The starting design is a 118-residue nanobody, and in the modelled complex it has no settled way of sitting on its target, a DUF3572 family protein from Alphaproteobacteria. The structures and binding changes described here all come from computation, not from lab measurements.

The target sequence: MPLRSKPDSPNPQVLALAALGWVLESQDRADRYLELTGMDPDTLRAGLGDPAVLVSAIEFLTNHEPDLIRAAEALAVTPEELVAAKDALTP

The starting nanobody: QVQLVETGGGLVQPGGSLKLSCAASGSISSFDIMGWYRQAPGKQRELVATMILDVAIVSEDSVKGRFTISRDNAKNTVYLQMNSLKPEDTAVYYCNALGFGGTYQRYWGQGTQVTVSS

This is the structural model for those sequences.
């Protein structure tokens, strides 16, 4: 019988993609995100599987703490879990 | 022009199930982000679930394990299977699609009422 149980943790790629979805939900956030990263919409769509793109979405959130908190709340995770997902996807 | 049509809402008893469908017509690519939002009386609209590519994301801890989002890319249709429904799930459910066609464009359906009541 195992002596421990581990809580299930979100897959970092899935969580980061969910964070990106939250950023894109608001027209104002989406416009700012695309401007700051220099991506056009077609480049973003092509890069949805790219860890660098996913990390940039979480970095956008960490640069504005109220958005990080709101995104974490919407996704039913902690802000620390979002930061951990970013770290896991960063080489 | 994209048009989103939601179906499948209605009145159901607690513990029951409903399957919502949202069919998109027009120029939506298979890579579009499609999802479900809900708005309960007196509350702000909130994300329920979204499909980004083949990845399904459920936004609330309380709905994980009860709601399943899926899509049929050939029909441009997204589904929300809702099981073990509770009165707190009562809301208007809206389909949302995000298209990337040279400009960033968001589309909303008109909504379908889900009522969970004894």

Residues are numbered sequentially along each chain, without an antibody numbering scheme. Each candidate is built on the running best and compared with it.

The first candidate changes the binder's Val55 to Trp in CDR2, which is predicted to diminish binding. Neither version finds a reliable pose, so no contact can explain the drop. Val55 stays.

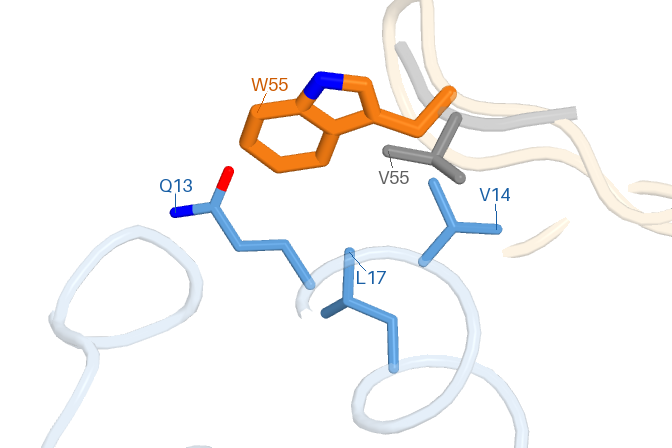
Val55 to Trp near target Gln13, Val14 and Leu17, with the old binder laid onto the new pose, the old side chain in gray, the new one in orange and target residues in blue. Dashes in these pictures mark polar contacts in a single prediction; the description keeps to bonds found in a majority of the models.

Changing Arg106 to Asn in CDR3 is predicted to boost binding greatly. The nanobody now settles into a defined position, with Asn106 hydrogen bonding to the backbone of target Glu25. A short, neutral amide may suit this close approach better than a long, charged arginine. This candidate becomes the running best.

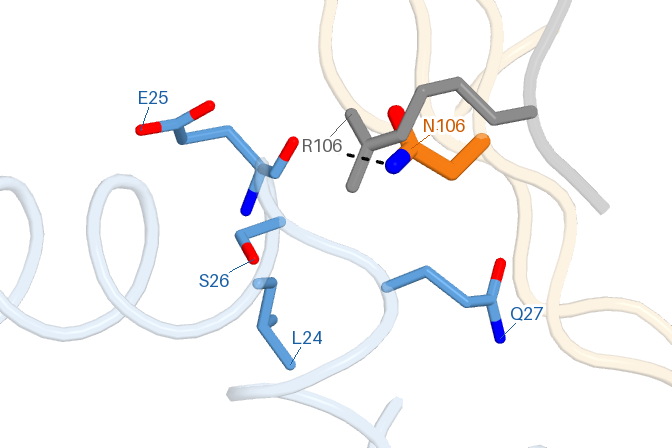
Arg106 to Asn, with target Leu24, Glu25, Ser26 and Gln27.

Next comes Leu53 to Gly in CDR2, and predicted binding diminishes sharply. The leucine rests against target Leu48, whereas glycine, having no side chain, keeps no lasting contact. Losing that hydrophobic pairing is the likely cost, and Leu53 is kept.

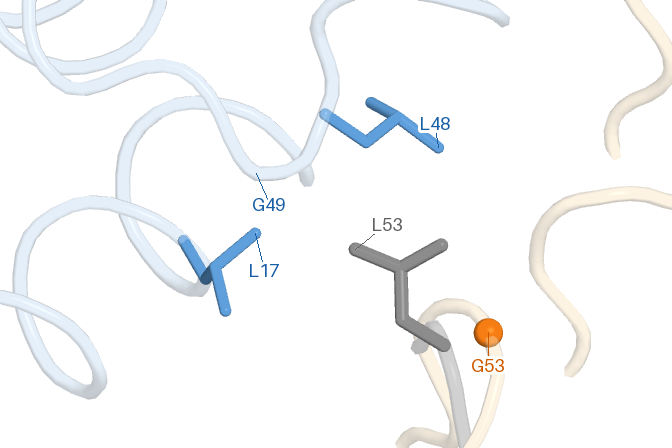
Leu53 to Gly, with target Leu17, Leu48 and Gly49.

One position earlier, Ile52 to Trp is predicted to diminish binding by a large margin. Isoleucine sits against target Leu17, and tryptophan reaches Leu20 and Leu48 as well. But the nanobody shifts: its Leu53 leaves target Leu48, and its Ile57 leaves target Leu17 and Ala18. The big ring seems to gain its contacts at its neighbors' expense.

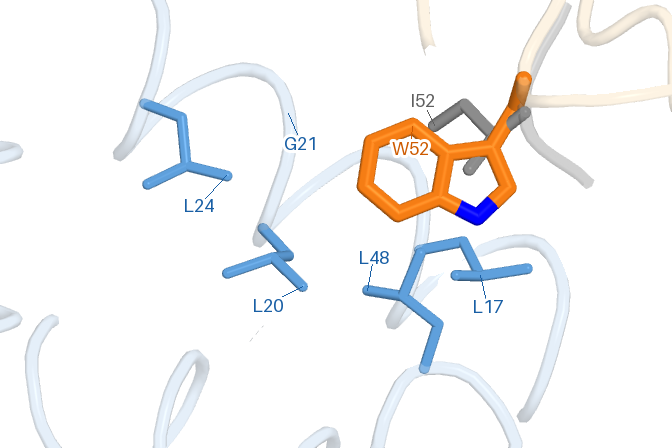
Ile52 to Trp, with target Leu17, Leu20, Gly21, Leu24 and Leu48.

Ile52 to Thr is predicted to diminish binding steeply. The threonine touches target Leu48 instead of Leu17, and the pose moves. Binder Leu53 and Ile57 lose their hold on target Leu48 and Leu17 respectively, and framework Leu47 loses its backbone hydrogen bond with target Ala74. Threonine branches like isoleucine but is probably too small and polar for this greasy patch. Ile52 remains.

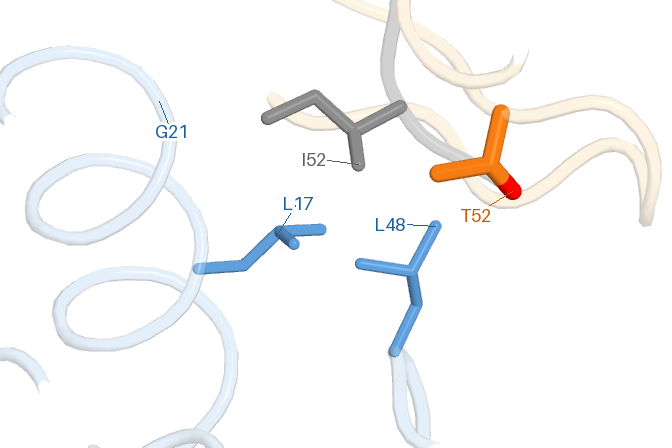
Ile52 to Thr, with target Leu17, Gly21 and Leu48.

A candidate pairing Tyr104 to Ile with Asn106 to Tyr, both in CDR3, is predicted to leave binding about the same. Tyr104 normally hydrogen bonds to the backbone of target Leu24 and lies against Gln27 and Ala30. The new Tyr106 gives up asparagine's bond to Glu25 and takes over the Leu24 and Gln27 contacts, while Ile104 meets target Leu34 and Pro41.

The pose shifts too, with binder Tyr37 gaining a hydrogen bond to target Glu25 and binder Leu47 leaving target Ala74 and Leu75. One tyrosine may be standing in for the other, but neither change is carried forward.

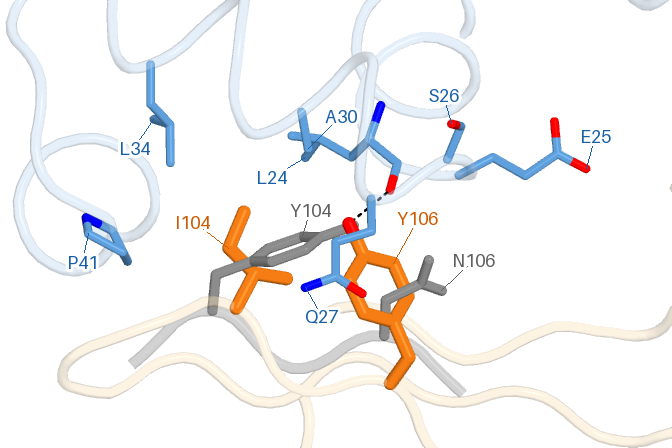
Tyr104 to Ile and Asn106 to Tyr, with target Leu24 through Gln27, Ala30, Leu34 and Pro41.

In CDR1, Asp32 to Gln is predicted to diminish binding severely. The aspartate lies against target Arg45 and forms a salt bridge with it. With neutral glutamine, the nanobody no longer has a dependable pose at all, suggesting that the charge pair helps fix it in place. Asp32 stays.

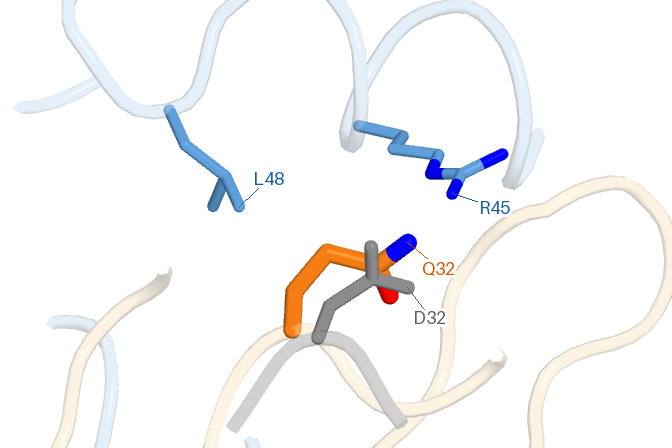
Asp32 to Gln, with target Arg45 and Leu48 and the variant laid onto the earlier design's pose.

Back in CDR2, Ile52 to Leu is predicted to diminish binding. Both side chains touch target Leu17, so the contacts leave the difference unexplained. Taken with tryptophan and threonine, the result suggests that this site favors isoleucine's particular shape as well as its hydrophobicity.

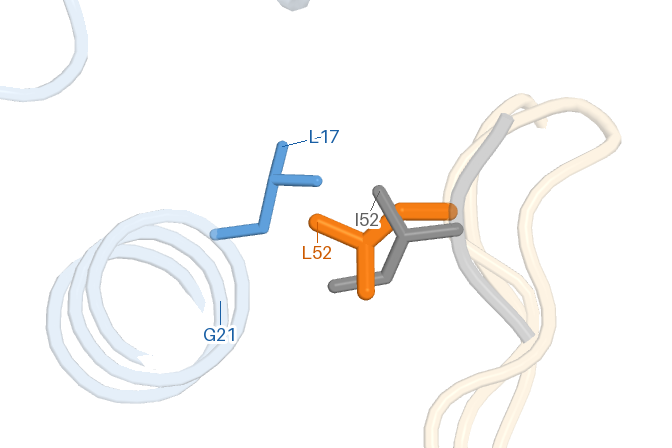
Ile52 to Leu, with target Leu17 and Gly21.

With Asn106 to Gln, predicted binding diminishes markedly. Glutamine keeps the hydrogen bond to the backbone of target Glu25 and also presses against that residue, but binder Leu98 loses its own contact with Glu25. The extra methylene may disturb how CDR3 fits around this spot. Asn106 is retained.

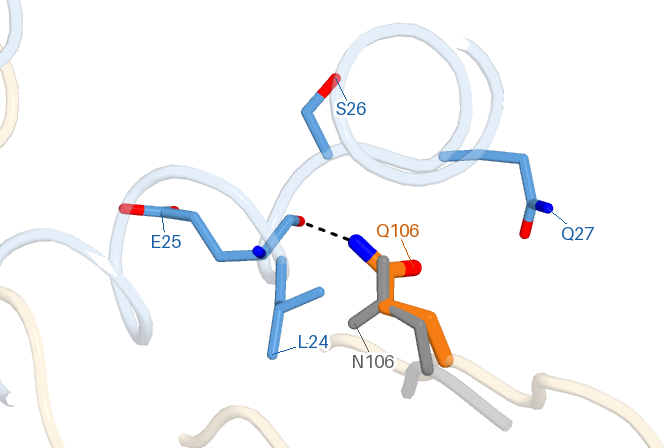
Asn106 to Gln, with target Leu24, Glu25, Ser26 and Gln27.

Leu53 to Ser is predicted to diminish binding. Serine only grazes target Leu48, where leucine makes solid contact. The loss is milder than with glycine, but both point to the value of a sizable hydrophobic side chain here, and the leucine stays.

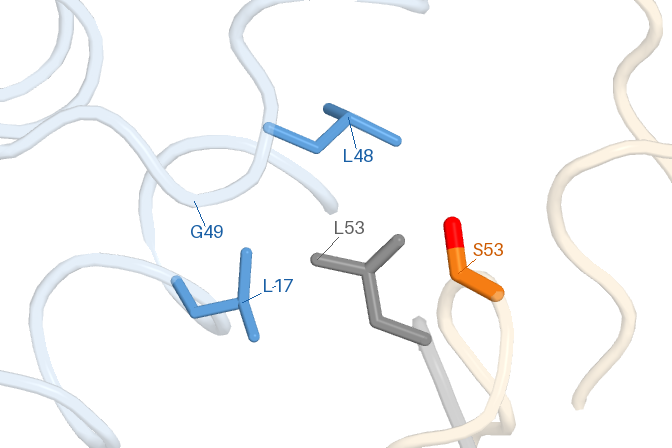
Leu53 to Ser, with target Leu17, Leu48 and Gly49.

At the base of CDR3, Asn96 to His is predicted to diminish binding heavily. Asparagine hardly reaches target Glu25, while histidine leans on it, and once again binder Leu98 loses its Glu25 contact. The bulkier ring may crowd out a more useful interaction. The running best is unchanged.

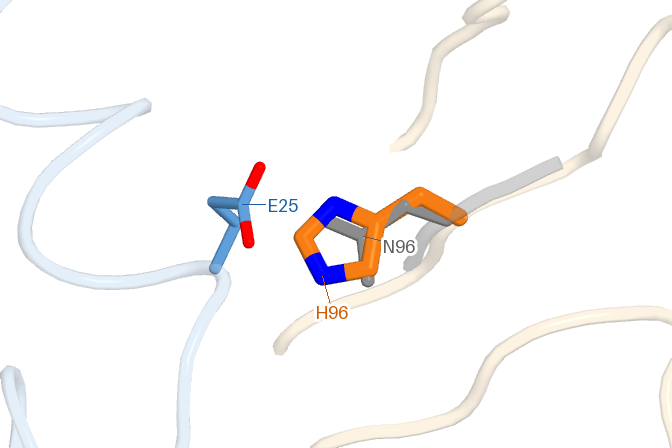
Asn96 to His, with target Glu25.

The next candidate changes Tyr104 to Lys, and the prediction is that binding diminishes greatly. Tyrosine's hydrogen bond to the backbone of target Leu24 and its packing against Gln27 and Ala30 give way to a complex with no clear pose. A flexible, charged chain is presumably a poor substitute on this partly nonpolar surface. Tyr104 is kept.

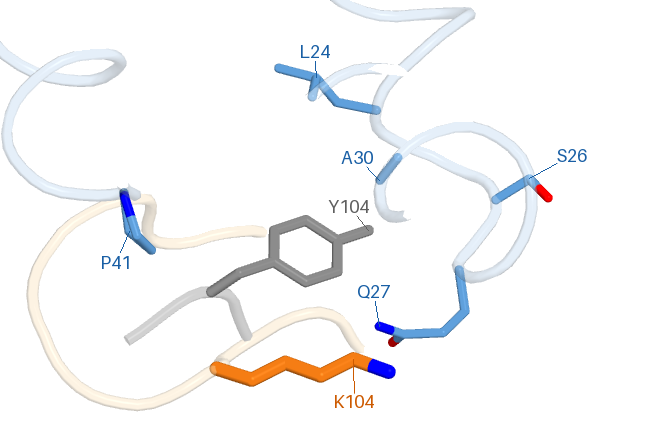
Tyr104 to Lys, with target Leu24, Ser26, Gln27, Ala30 and Pro41 and the variant laid onto the earlier design's pose.

Two CDR3 changes together, Leu98 to Ile and Gly101 to Ser, are predicted to boost binding. Locally, little differs: Ile98 sits against target Leu24 and Glu25 as leucine does, and Ser101, like glycine, only brushes target Asp42 and Arg45. Elsewhere, binder Gln44 gains a hydrogen bond to target Glu73, and binder Tyr104 reaches target Leu34. The loop may be seated a little differently, though neither change can be credited alone. Both enter the running best.

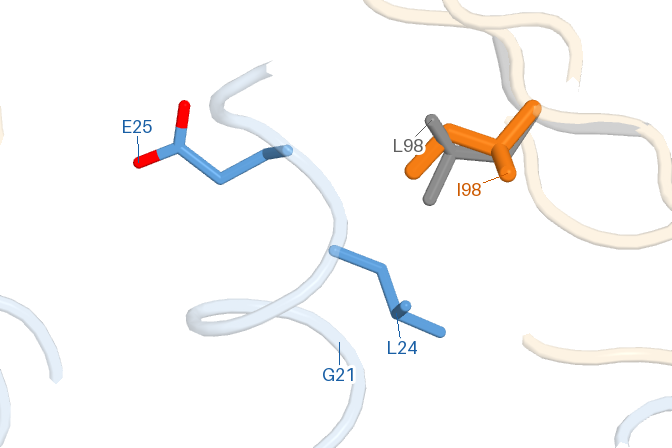
Leu98 to Ile, with target Gly21, Leu24 and Glu25.

Combining Thr103 to Phe with Tyr104 to Trp is predicted to diminish binding. Position 103 makes only glancing contact with target Pro41 either way. Trp104 lies against target Leu24 and Ala30 and hydrogen bonds to Gln27, but it lacks tyrosine's bond to the Leu24 backbone and its contact with Leu34. Binder Asn106 also stops packing against target Glu25. These losses may outweigh a new contact between binder Glu46 and target Ala74, but the two changes cannot be separated, and both are dropped.

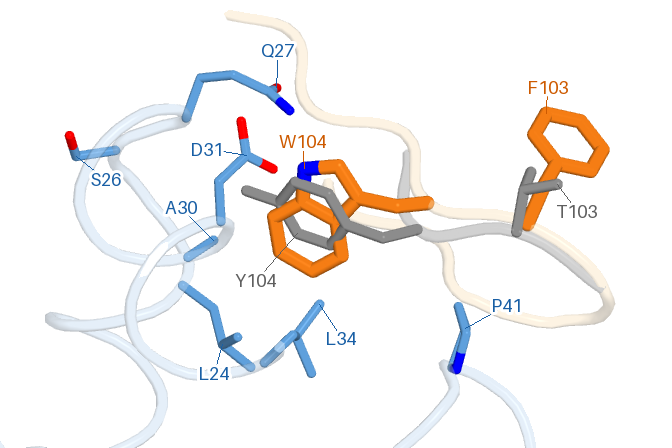
Thr103 to Phe and Tyr104 to Trp, with target Leu24, Gln27, Ala30, Leu34 and Pro41.

Phe100 to Leu in CDR3, together with Asn106 to Tyr, is predicted to make little difference to binding. Phenylalanine contacts target Leu24, Pro41, Leu44 and Arg45. Leucine keeps all but Leu24 and adds a backbone-to-backbone hydrogen bond with target Asp42. Tyr106 rests on target Gln27, giving up asparagine's hold on Glu25, and the binder's own Arg45 loses a salt bridge to that same glutamate. The running best stands.

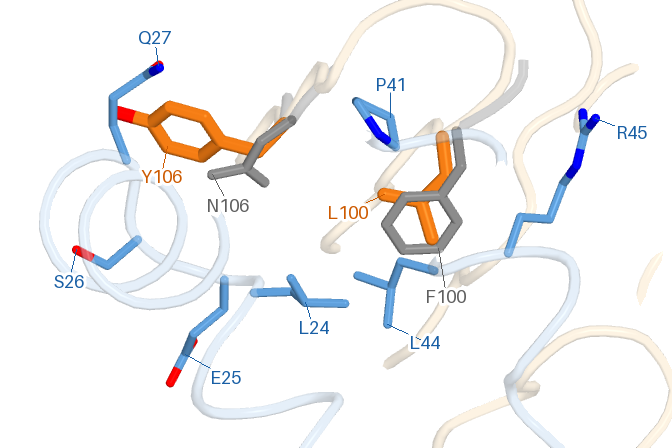
Phe100 to Leu and Asn106 to Tyr, with target Leu24 through Gln27, Pro41, Leu44 and Arg45.

On its own, Phe100 to Leu is predicted to boost binding. Leucine again lets go of target Leu24, stays against Pro41, Leu44 and Arg45, and forms the backbone bond with Asp42. The smaller side chain may let the loop draw close enough for that bond. Binder Gln44 loses its bond to target Glu73, but binder Glu46 meets target Ala74, and binder Arg45 is no longer near the like-charged target Arg29.

This candidate becomes the running best. It also implies that Tyr106 cancels the predicted benefit of Leu100 in the previous pair.

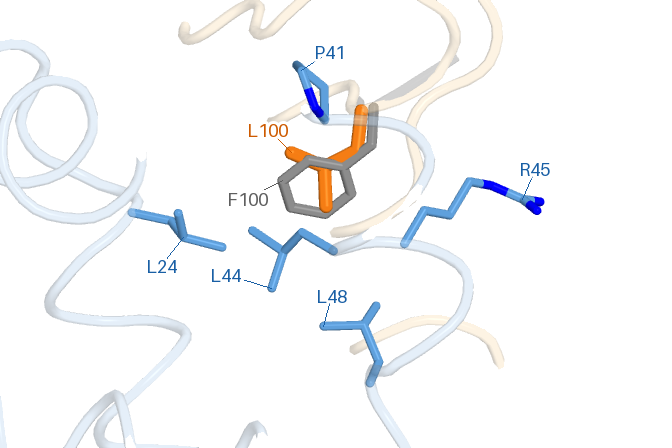
Phe100 to Leu, with target Leu24, Pro41, Leu44, Arg45 and Leu48.

Ile98 to Glu is predicted to diminish binding. Isoleucine lies against target Leu24 and Glu25. Glutamate keeps the Leu24 contact but trades the Glu25 packing for a hydrogen bond to its backbone, and binder Asn106 stops packing there too. A negative charge beside a leucine and another glutamate probably costs more than the new bond returns. Ile98 stays.

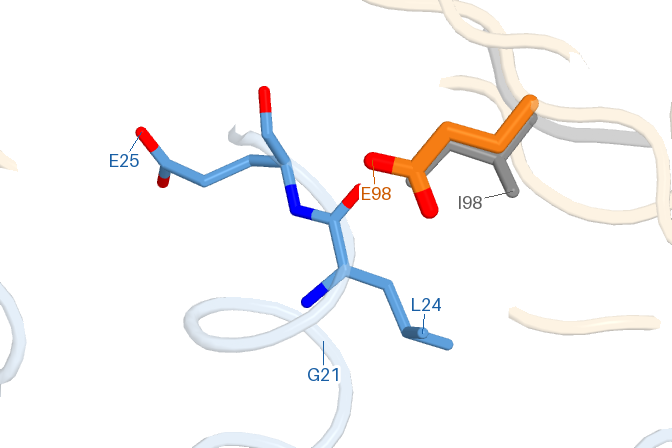
Ile98 to Glu, with target Gly21, Leu24 and Glu25.

The best design overall carries four changes, all in CDR3: Leu98 to Ile, Phe100 to Leu, Gly101 to Ser and Arg106 to Asn. It is predicted to bind far better than the starting nanobody, and its modelled interface is well defined.

The final sequence: QVQLVETGGGLVQPGGSLKLSCAASGSISSFDIMGWYRQAPGKQRELVATMILDVAIVSEDSVKGRFTISRDNAKNTVYLQMNSLKPEDTAVYYCNAIGLSGTYQNYWGQGTQVTVSS

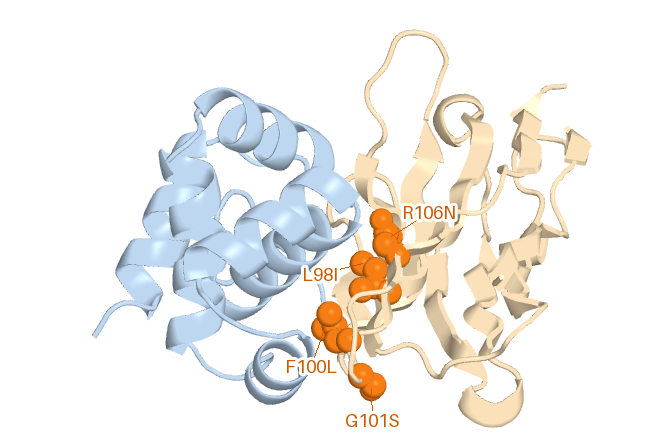
The whole final complex, with the target in pale blue, the binder in pale orange and side chains that differ from the start as orange spheres.

Against this target, the predictions favor close-fitting aliphatic side chains on the exposed leucines. In the binder, that means Ile52 on target Leu17, Leu53 on Leu48, Ile98 on Leu24 and Glu25, and Leu100 among Pro41, Leu44 and Arg45. They also favor a few well-placed polar groups: the negative charge of Asp32 against target Arg45, the short amide of Asn106 at the Glu25 backbone, and Tyr104, which bonds to the Leu24 backbone while its ring covers Gln27, Ala30 and Leu34.

Further modelled contacts, not probed by any change, complete the interface. Binder Ile57 nestles among target Leu3, Val14, Leu17 and Ala18, while Ala56 and Val58 bond to the backbone of target Met1. From the framework, Glu60 pairs with target Arg4, Trp108 holds Glu25, and Gln44, Glu46 and Leu47 meet the stretch from Arg70 to Leu75.

The predictions disfavor small or polar side chains at binder positions 52 and 53, a neutral residue like glutamine at 32, and a charge such as Glu98, Lys104 or Arg106. They also argue against added bulk like Trp52, His96 or Gln106, each of which gains contacts while a neighbor loses its own.